Sequence variants of a minibinder against ribosomal protein uS17

The target was the bacterial small ribosomal subunit protein uS17.

Target sequence: MKTQELNTKSTAQHRRFVGIVVRAKAQKTIAIEVEQKMMHPKYRKQYTHTTTYQVHDENAVAKVDDTVLFEECRPISKNKRWRLIEVLVRQARHE

Starting binder sequence: SEEERERDARRIRYRAFLIKLNGMIRALEEQGVPDDDSYLRAIRDGRNALSRIYDRLEREAQQ

Co-folded model of the target and the binder:
């Protein structure tokens, strides 16, 4: 069952991505890698491209190796226009 | 104690991620979430990306 969320999500205006956290050293900022499949218009073949996003984690809940959902938002700072929505799968750990 | 152990651990970890993500997708589909929903689309895209990585790791482990 889907978690109990309000129907106030803005789905049409904000891009959402799933990726893996690769750095969590900065205060409330995590780096997330997203692998995307791209199409070469010239060769009509797909290829893989990896992009790293700087994502705001307001509650500092995400850790390295977690699989997370994040979305585009108004710029929080000069280089940060993405925010964490949810940790989908946590890497097993004891802390 | 080498790169092989780390690749094996990553392969197992990604398999667990895929199982979890596939379960989430199935649950959303059973709830009637439409295919163009941004939440469902993002999770499916992530699942597909992890599946490609897992397939690469699986092939490397057999060579």
């Amino acid at each position: 069952m889907k978690t109990q969320e309000l129907n106030t999500k803005s789905t049409a205006q904000h891009r959402r991505f799933v990726g893996i956290v690769v750095r969590a050293k900065a205060q409330k900022t995590i780096a997330i890698e997203v692998e995307q499949k791209m199409m070469h218009p010239k060769y009509r073949k797909q290829y893989t491209h990896t992009t790293t996003y700087q994502v705001h984690d307001e509650n500092a809940v995400a850790k390295v190796d977690d699989t997370v959902l994040f979305e585009e938002c108004r710029p929080i700072s000069k280089n940060k226009r993405w925010r964490l929505i949810e940790v989908l799968v946590r890497q097993a750990r004891h802390e | 104690s080498e790169e092989e152990r780390e690749r094996d651990a990553r392969r197992i970890r990604y398999r667990a991620f895929l199982i979890k993500l596939n379960g989430m997708i199935r649950a959303l589909e059973e709830q009637g979430v439409p295919d163009d929903d941004s939440y469902l689309r993002a999770i499916r895209d992530g699942r597909n990306a992890l599946s490609r990585i897992y397939d690469r790791l699986e092939r490397e482990a057999q060579q």

All structures and binding outcomes described here were computed rather than measured.

Step 1. R56G weakened the modelled interaction relative to the starting design, the first parent. Arg56, on the binder's second helix, had formed a salt bridge with target Glu35. Glycine left no side chain to pair with that acid, a likely reason for the loss, although the variant could not be placed reliably on the target.

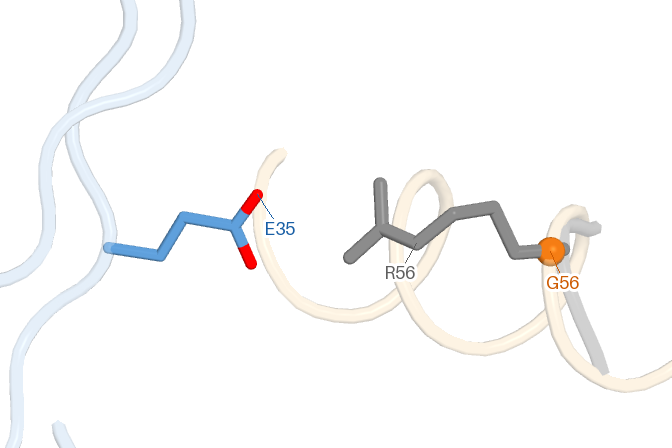
R56G overlaid on the parent's pose, with the old side chain in gray, the new residue in orange and target Glu35 in blue. Only one of the repeated predictions is pictured each time, with dashes for its possible hydrogen bonds; the text goes by what most predictions agree on, which may be fewer bonds.

Step 2. G46R was predicted to bind far worse. Gly46, in helix 2, had only grazed target Val18, and the mutant had no dependable binding geometry. The helix probably lay too close to the target's strands here to admit a long, charged side chain.

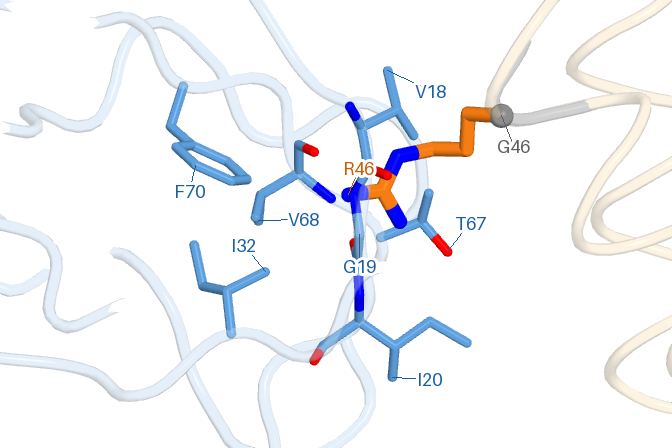
G46R on the parent's pose, with target residues including Val18, Gly19 and Ile20.

Step 3. The calculation disfavored I43W. Ile43 in helix 2 had made marginal contact with target Val18 and Leu88. Tryptophan gave no trustworthy pose, perhaps because its rigid rings needed more room than was available.

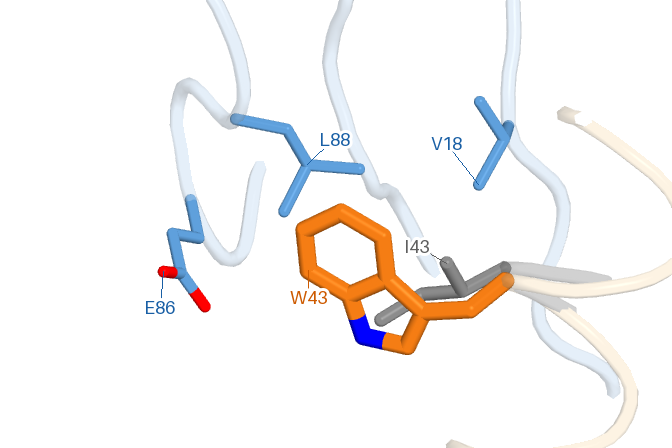
I43W superimposed on the parent's pose beside target Val18, Glu86 and Leu88.

Step 4. Y14S had a negative predicted effect. Tyr14, on the binder's first helix, had rested against target Ile20. The variant's placement was uncertain, but a small polar serine would be expected to cover that hydrophobic side chain poorly.

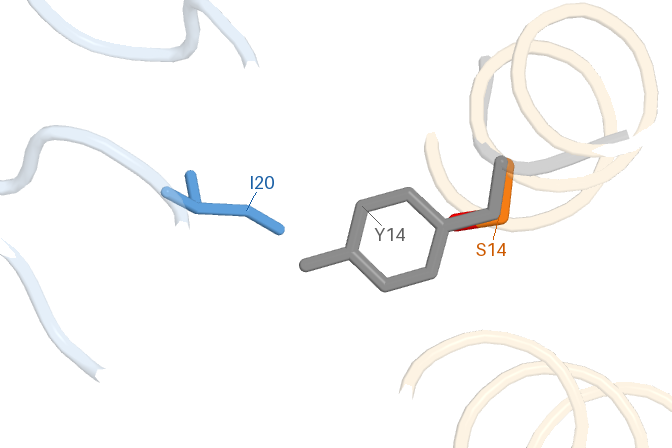
Y14S laid onto the parent's pose, with target Ile20.

Step 5. With Q31A, the modelled interaction got weaker. Gln31 in helix 1 had no persistent partner on the target, and the alanine variant lacked a reliable pose, so the contacts did not explain this result.

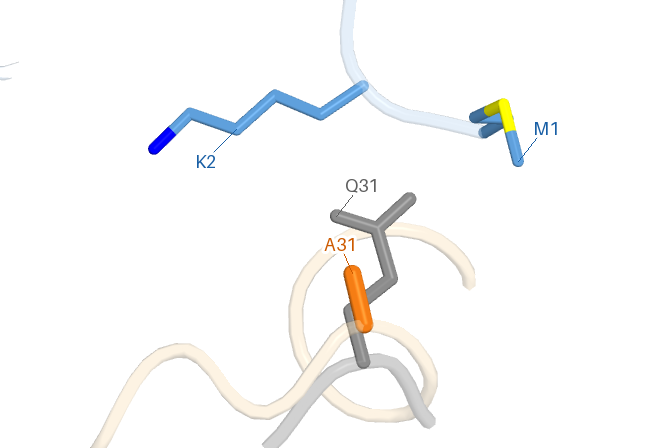
Q31A overlaid on the parent's pose, with target Met1 and Lys2.

Step 6. Y39W was strongly disfavored by the calculation. Tyr39 in helix 2 had leaned on target Leu69 and hydrogen-bonded to target Glu86. No clear binding mode emerged with tryptophan, which was bulkier and may have been unable to direct a hydrogen-bond donor toward the acid.

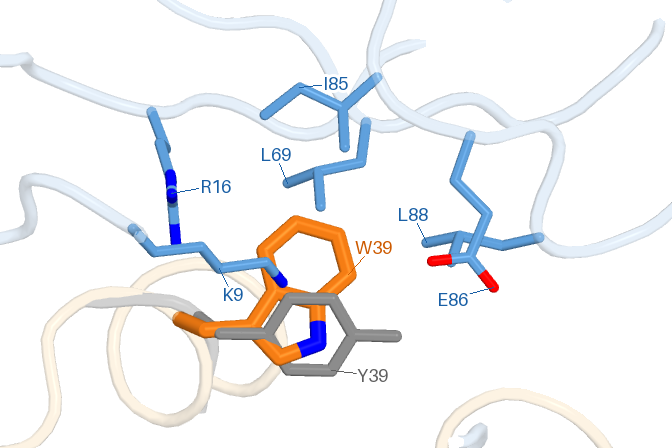
Y39W on the parent's pose, with target residues including Leu69, Glu86 and Leu88.

Step 7. Y14W made the modelled interaction much weaker. The parent's Tyr14 had contacted target Ile20, whereas the mutant could not be positioned with confidence. Together with the serine result, this suggested that the site depended on tyrosine's particular size and shape.

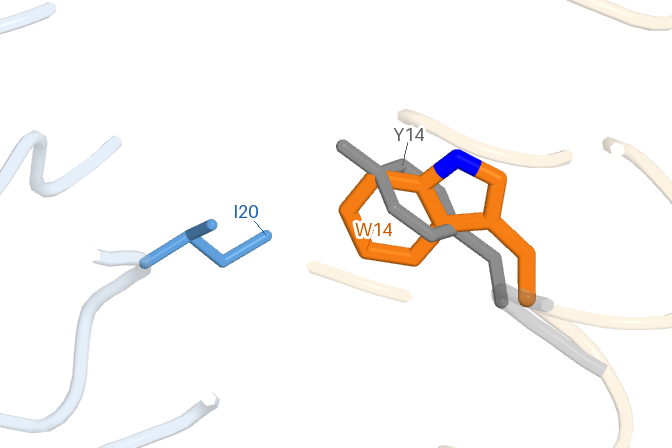
Y14W superimposed on the parent's pose next to target Ile20.

Step 8. R52H was predicted to bind worse. Arg52 in helix 2 had lain against target Lys37 despite their like charges. Histidine should have eased that repulsion, yet it left the pose uncertain, so arginine's reach may have been worth more than the repulsion cost.

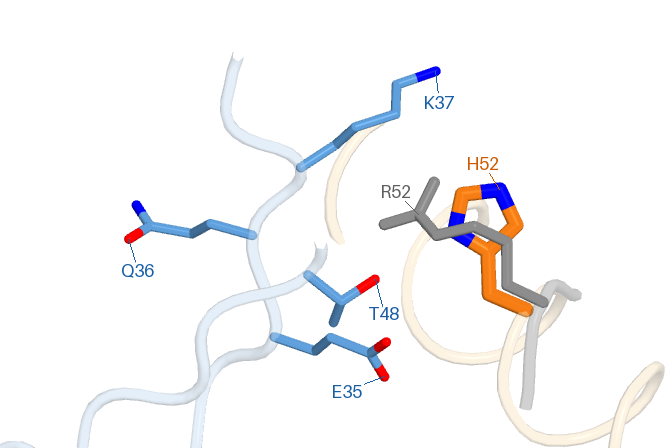
R52H laid onto the parent's pose, with target Glu35, Gln36, Lys37 and Thr48.

Step 9. The predicted effect of A42I was negative. Ala42 in helix 2 had sat against target Arg16, and the variant produced no convincing complex. A branched side chain plausibly crowded a space suited to a methyl group.

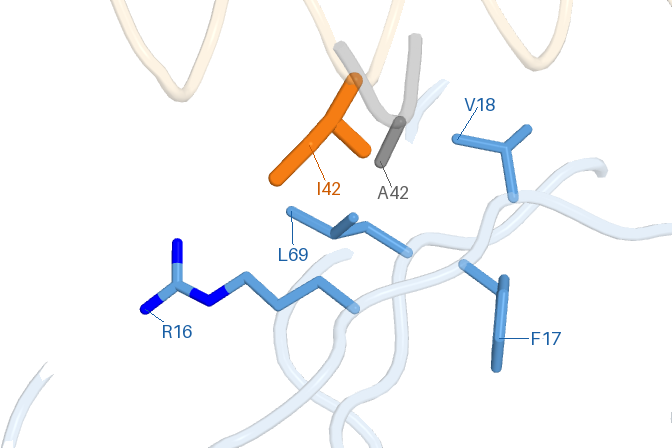
A42I with target Arg16, Phe17, Val18 and Leu69.

Step 10. A42G was also disfavored in the model. Glycine removed the methyl group that had met target Arg16, and the pose again became unreliable. With both a larger and a smaller residue losing out, alanine seemed to fit the gap, and it may also have steadied the helix.

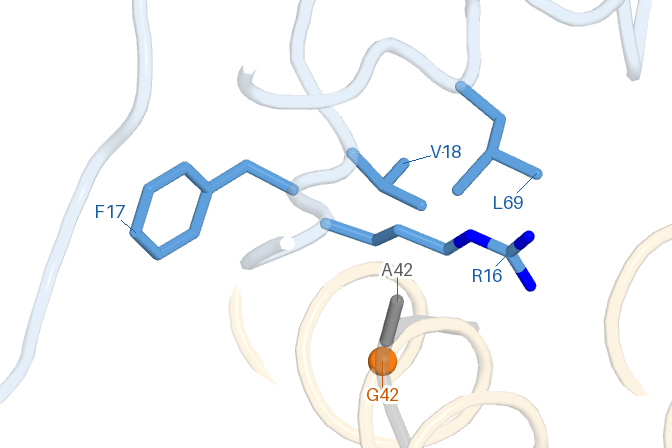
A42G on the parent's pose, with target Arg16, Phe17, Val18 and Leu69.

Step 11. Y39R was predicted to bind far better and became the parent. Arg39 kept the packing against target Leu69 and replaced the hydrogen bond to target Glu86 with a salt bridge. Its flexible stem and charged tip apparently served this mixed patch better than either aromatic residue. Elsewhere, binder Phe17 gained contact with target Gln91, and binder Ala42 with target Phe17.

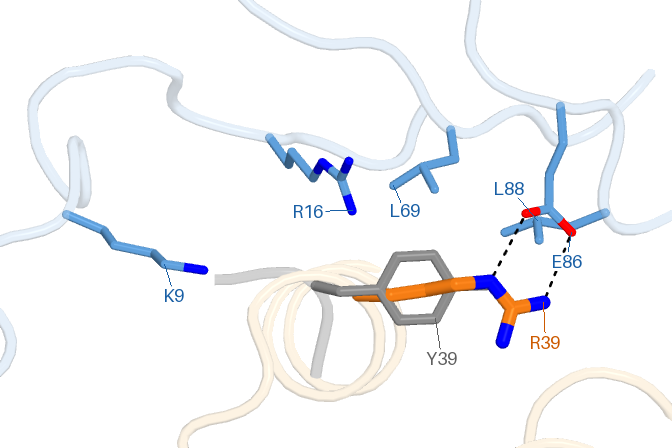
Y39R with target residues including Arg16, Leu69 and Glu86.

Step 12. I53M strengthened the modelled interaction and was carried forward. Ile53 in helix 2 had pressed against target Glu35, while Met53 only brushed target Ile20 and Glu35. These lighter contacts offered no clear explanation for the gain.

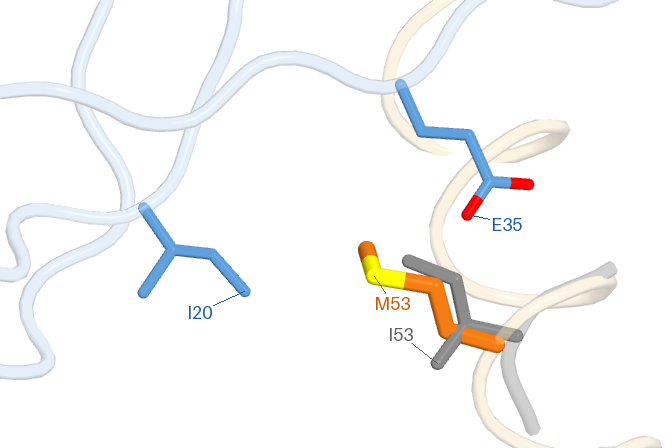
I53M beside target Ile20 and Glu35.

Step 13. R56K had a negative predicted effect against the parent, now Y39R/I53M. Lysine retained the positive charge but lost the salt bridge to target Glu35 and found no other lasting contact. The pairing probably relied on arginine's longer reach and broad guanidinium group.

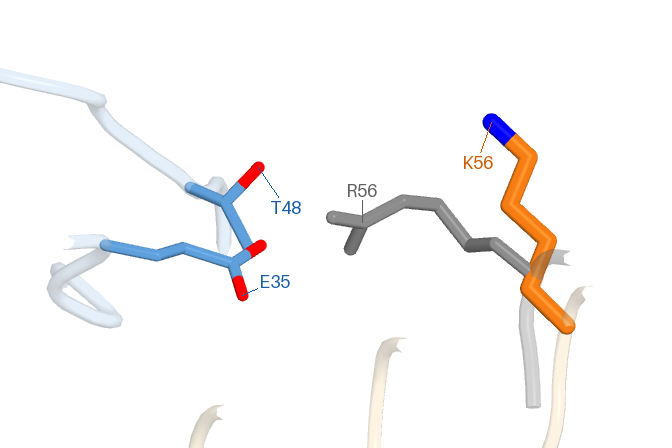
R56K with target Glu35 and Thr48.

Step 14. The calculation heavily disfavored R56H. The bridge to target Glu35 disappeared again, and His56 held no consistent contact. Histidine, shorter and mostly neutral, presumably supplied neither the reach nor the charge of arginine.

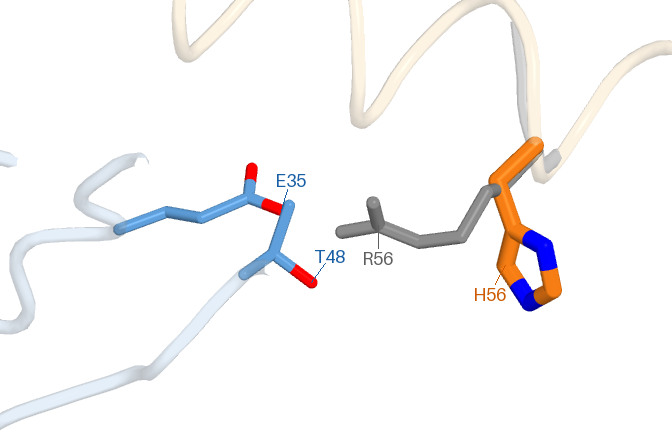
R56H with target Glu35 and Thr48.

Step 15. M24V was predicted to bind much worse. Met24 in helix 1 had reached target Leu88, whereas valine, probably too short, made no stable contact. A salt bridge that binder Arg52 had by then formed with target Glu35 was lost too, suggesting that the disturbance spread across the interface.

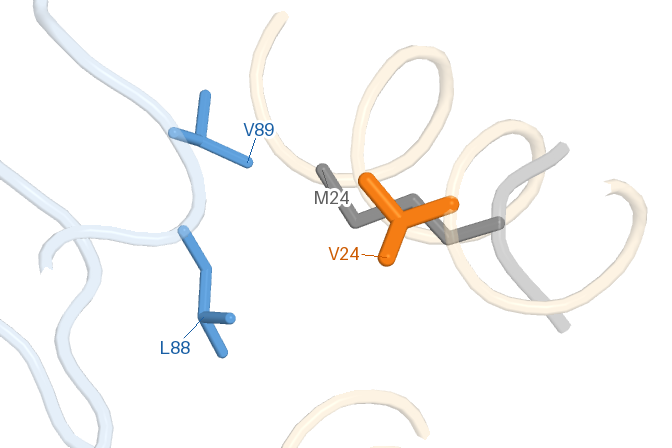
M24V alongside target Leu88 and Val89.

Step 16. Y14R had a large negative predicted effect. Tyrosine's packing against target Ile20 gave way to an unresolved binding mode. A charged side chain likely suited that hydrophobic partner poorly, and tyrosine remained preferred over serine, tryptophan and arginine.

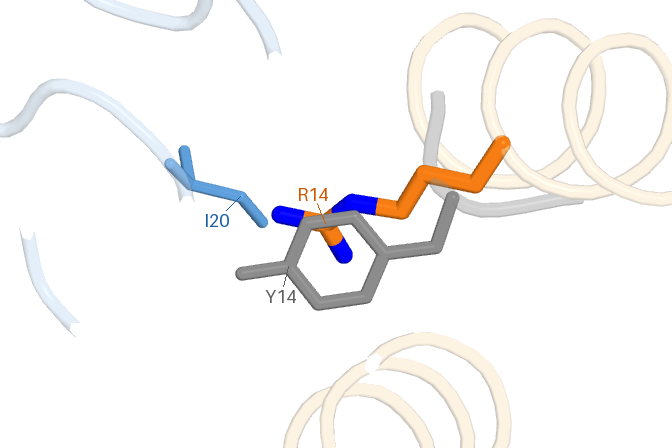
Y14R with target Ile20.

Step 17. F17T was favored by the calculation and joined the parent. The binder's Phe17, in helix 1, had contacted target Val89 and Gln91. Threonine kept the Val89 contact, added packing against target Thr67 and hydrogen-bonded to Gln91. Its methyl and hydroxyl groups seemed a better match for this partly polar surface than a phenyl ring.

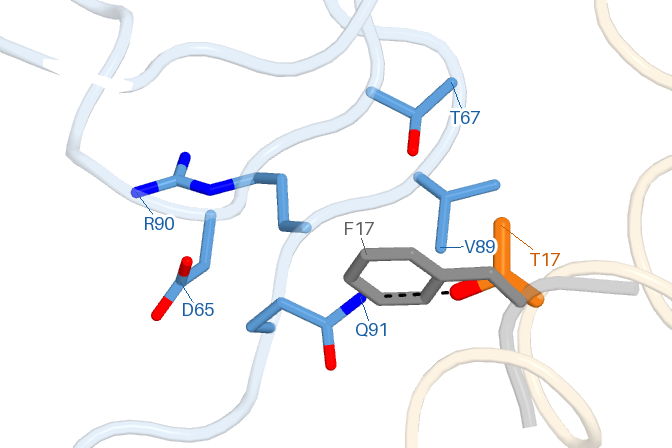
F17T with target residues including Thr67, Val89 and Gln91.

Step 18. S38D left predicted binding essentially unchanged and was not kept. Ser38 in helix 2 had hydrogen-bonded to target Arg16, which aspartate only skimmed. Attraction between the opposite charges may have offset the lost bond.

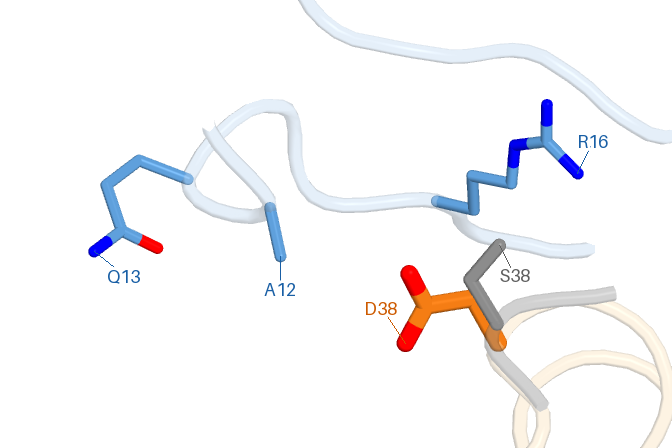
S38D with target Ala12, Gln13 and Arg16.

Step 19. I43E weakened the modelled interaction. Binder Ile43 had by now settled against target Leu88, and glutamate kept that contact. However, binder Leu21 lost its own contact with Leu88, while binder Ser38 gained packing against target Arg16. Placing a carboxylate in a hydrophobic cluster probably cost more than that gain returned.

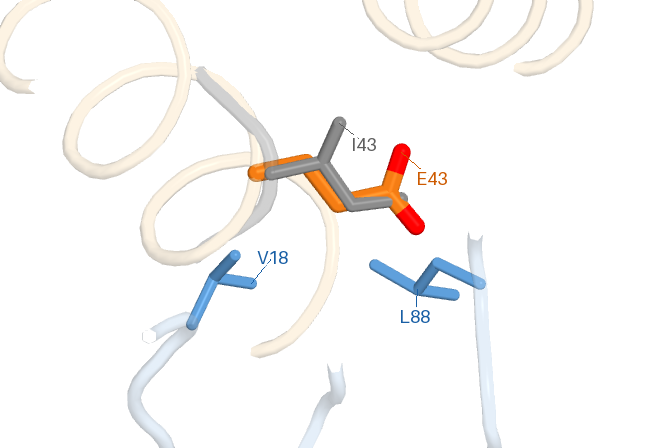
I43E beside target Val18 and Leu88.

The best design overall was F17T/Y39R/I53M, which had a confidently modelled interface and was predicted to bind far better than the start.

Final binder sequence: SEEERERDARRIRYRATLIKLNGMIRALEEQGVPDDDSRLRAIRDGRNALSRMYDRLEREAQQ

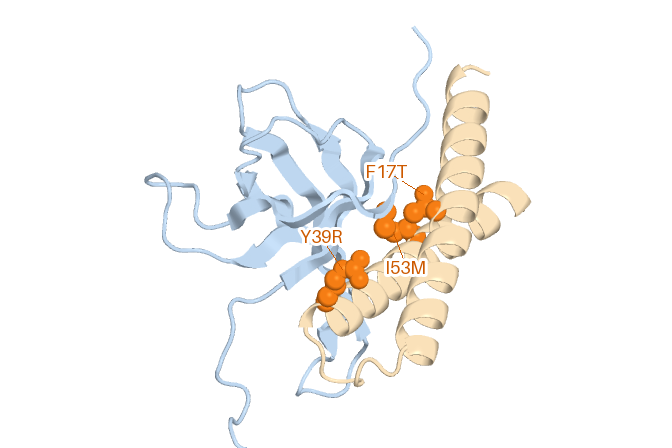
The final complex, with the target in pale blue, the binder in pale orange and the side chains changed from the start as orange spheres.

For this target, the predictions favored arginines facing its acidic residues: binder Arg39 against target Glu86, and binder Arg52 and Arg56 against target Glu35. Binder Arg13 also paired with target Asp65 in the final model, though it was never varied. Hydrophobic packing came from binder Tyr14 on target Ile20, and from binder Leu21, Met24, Ile43 and the stem of Lys20 around target Leu88 and Val89. The calculation preferred a small polar threonine at binder position 17 and methionine at 53, with alanine at 42 and glycine at 46, where space appeared tight. Position 38 accepted serine or aspartate.

On the binder, the predictions argued against tryptophan at 14, 39 or 43, added bulk at 42 or 46, and charge at 14 or 43. They also disfavored shorter replacements for Tyr14, Met24, Ala42, Arg52 and Arg56, as well as for Gln31, despite its lack of a regular target contact.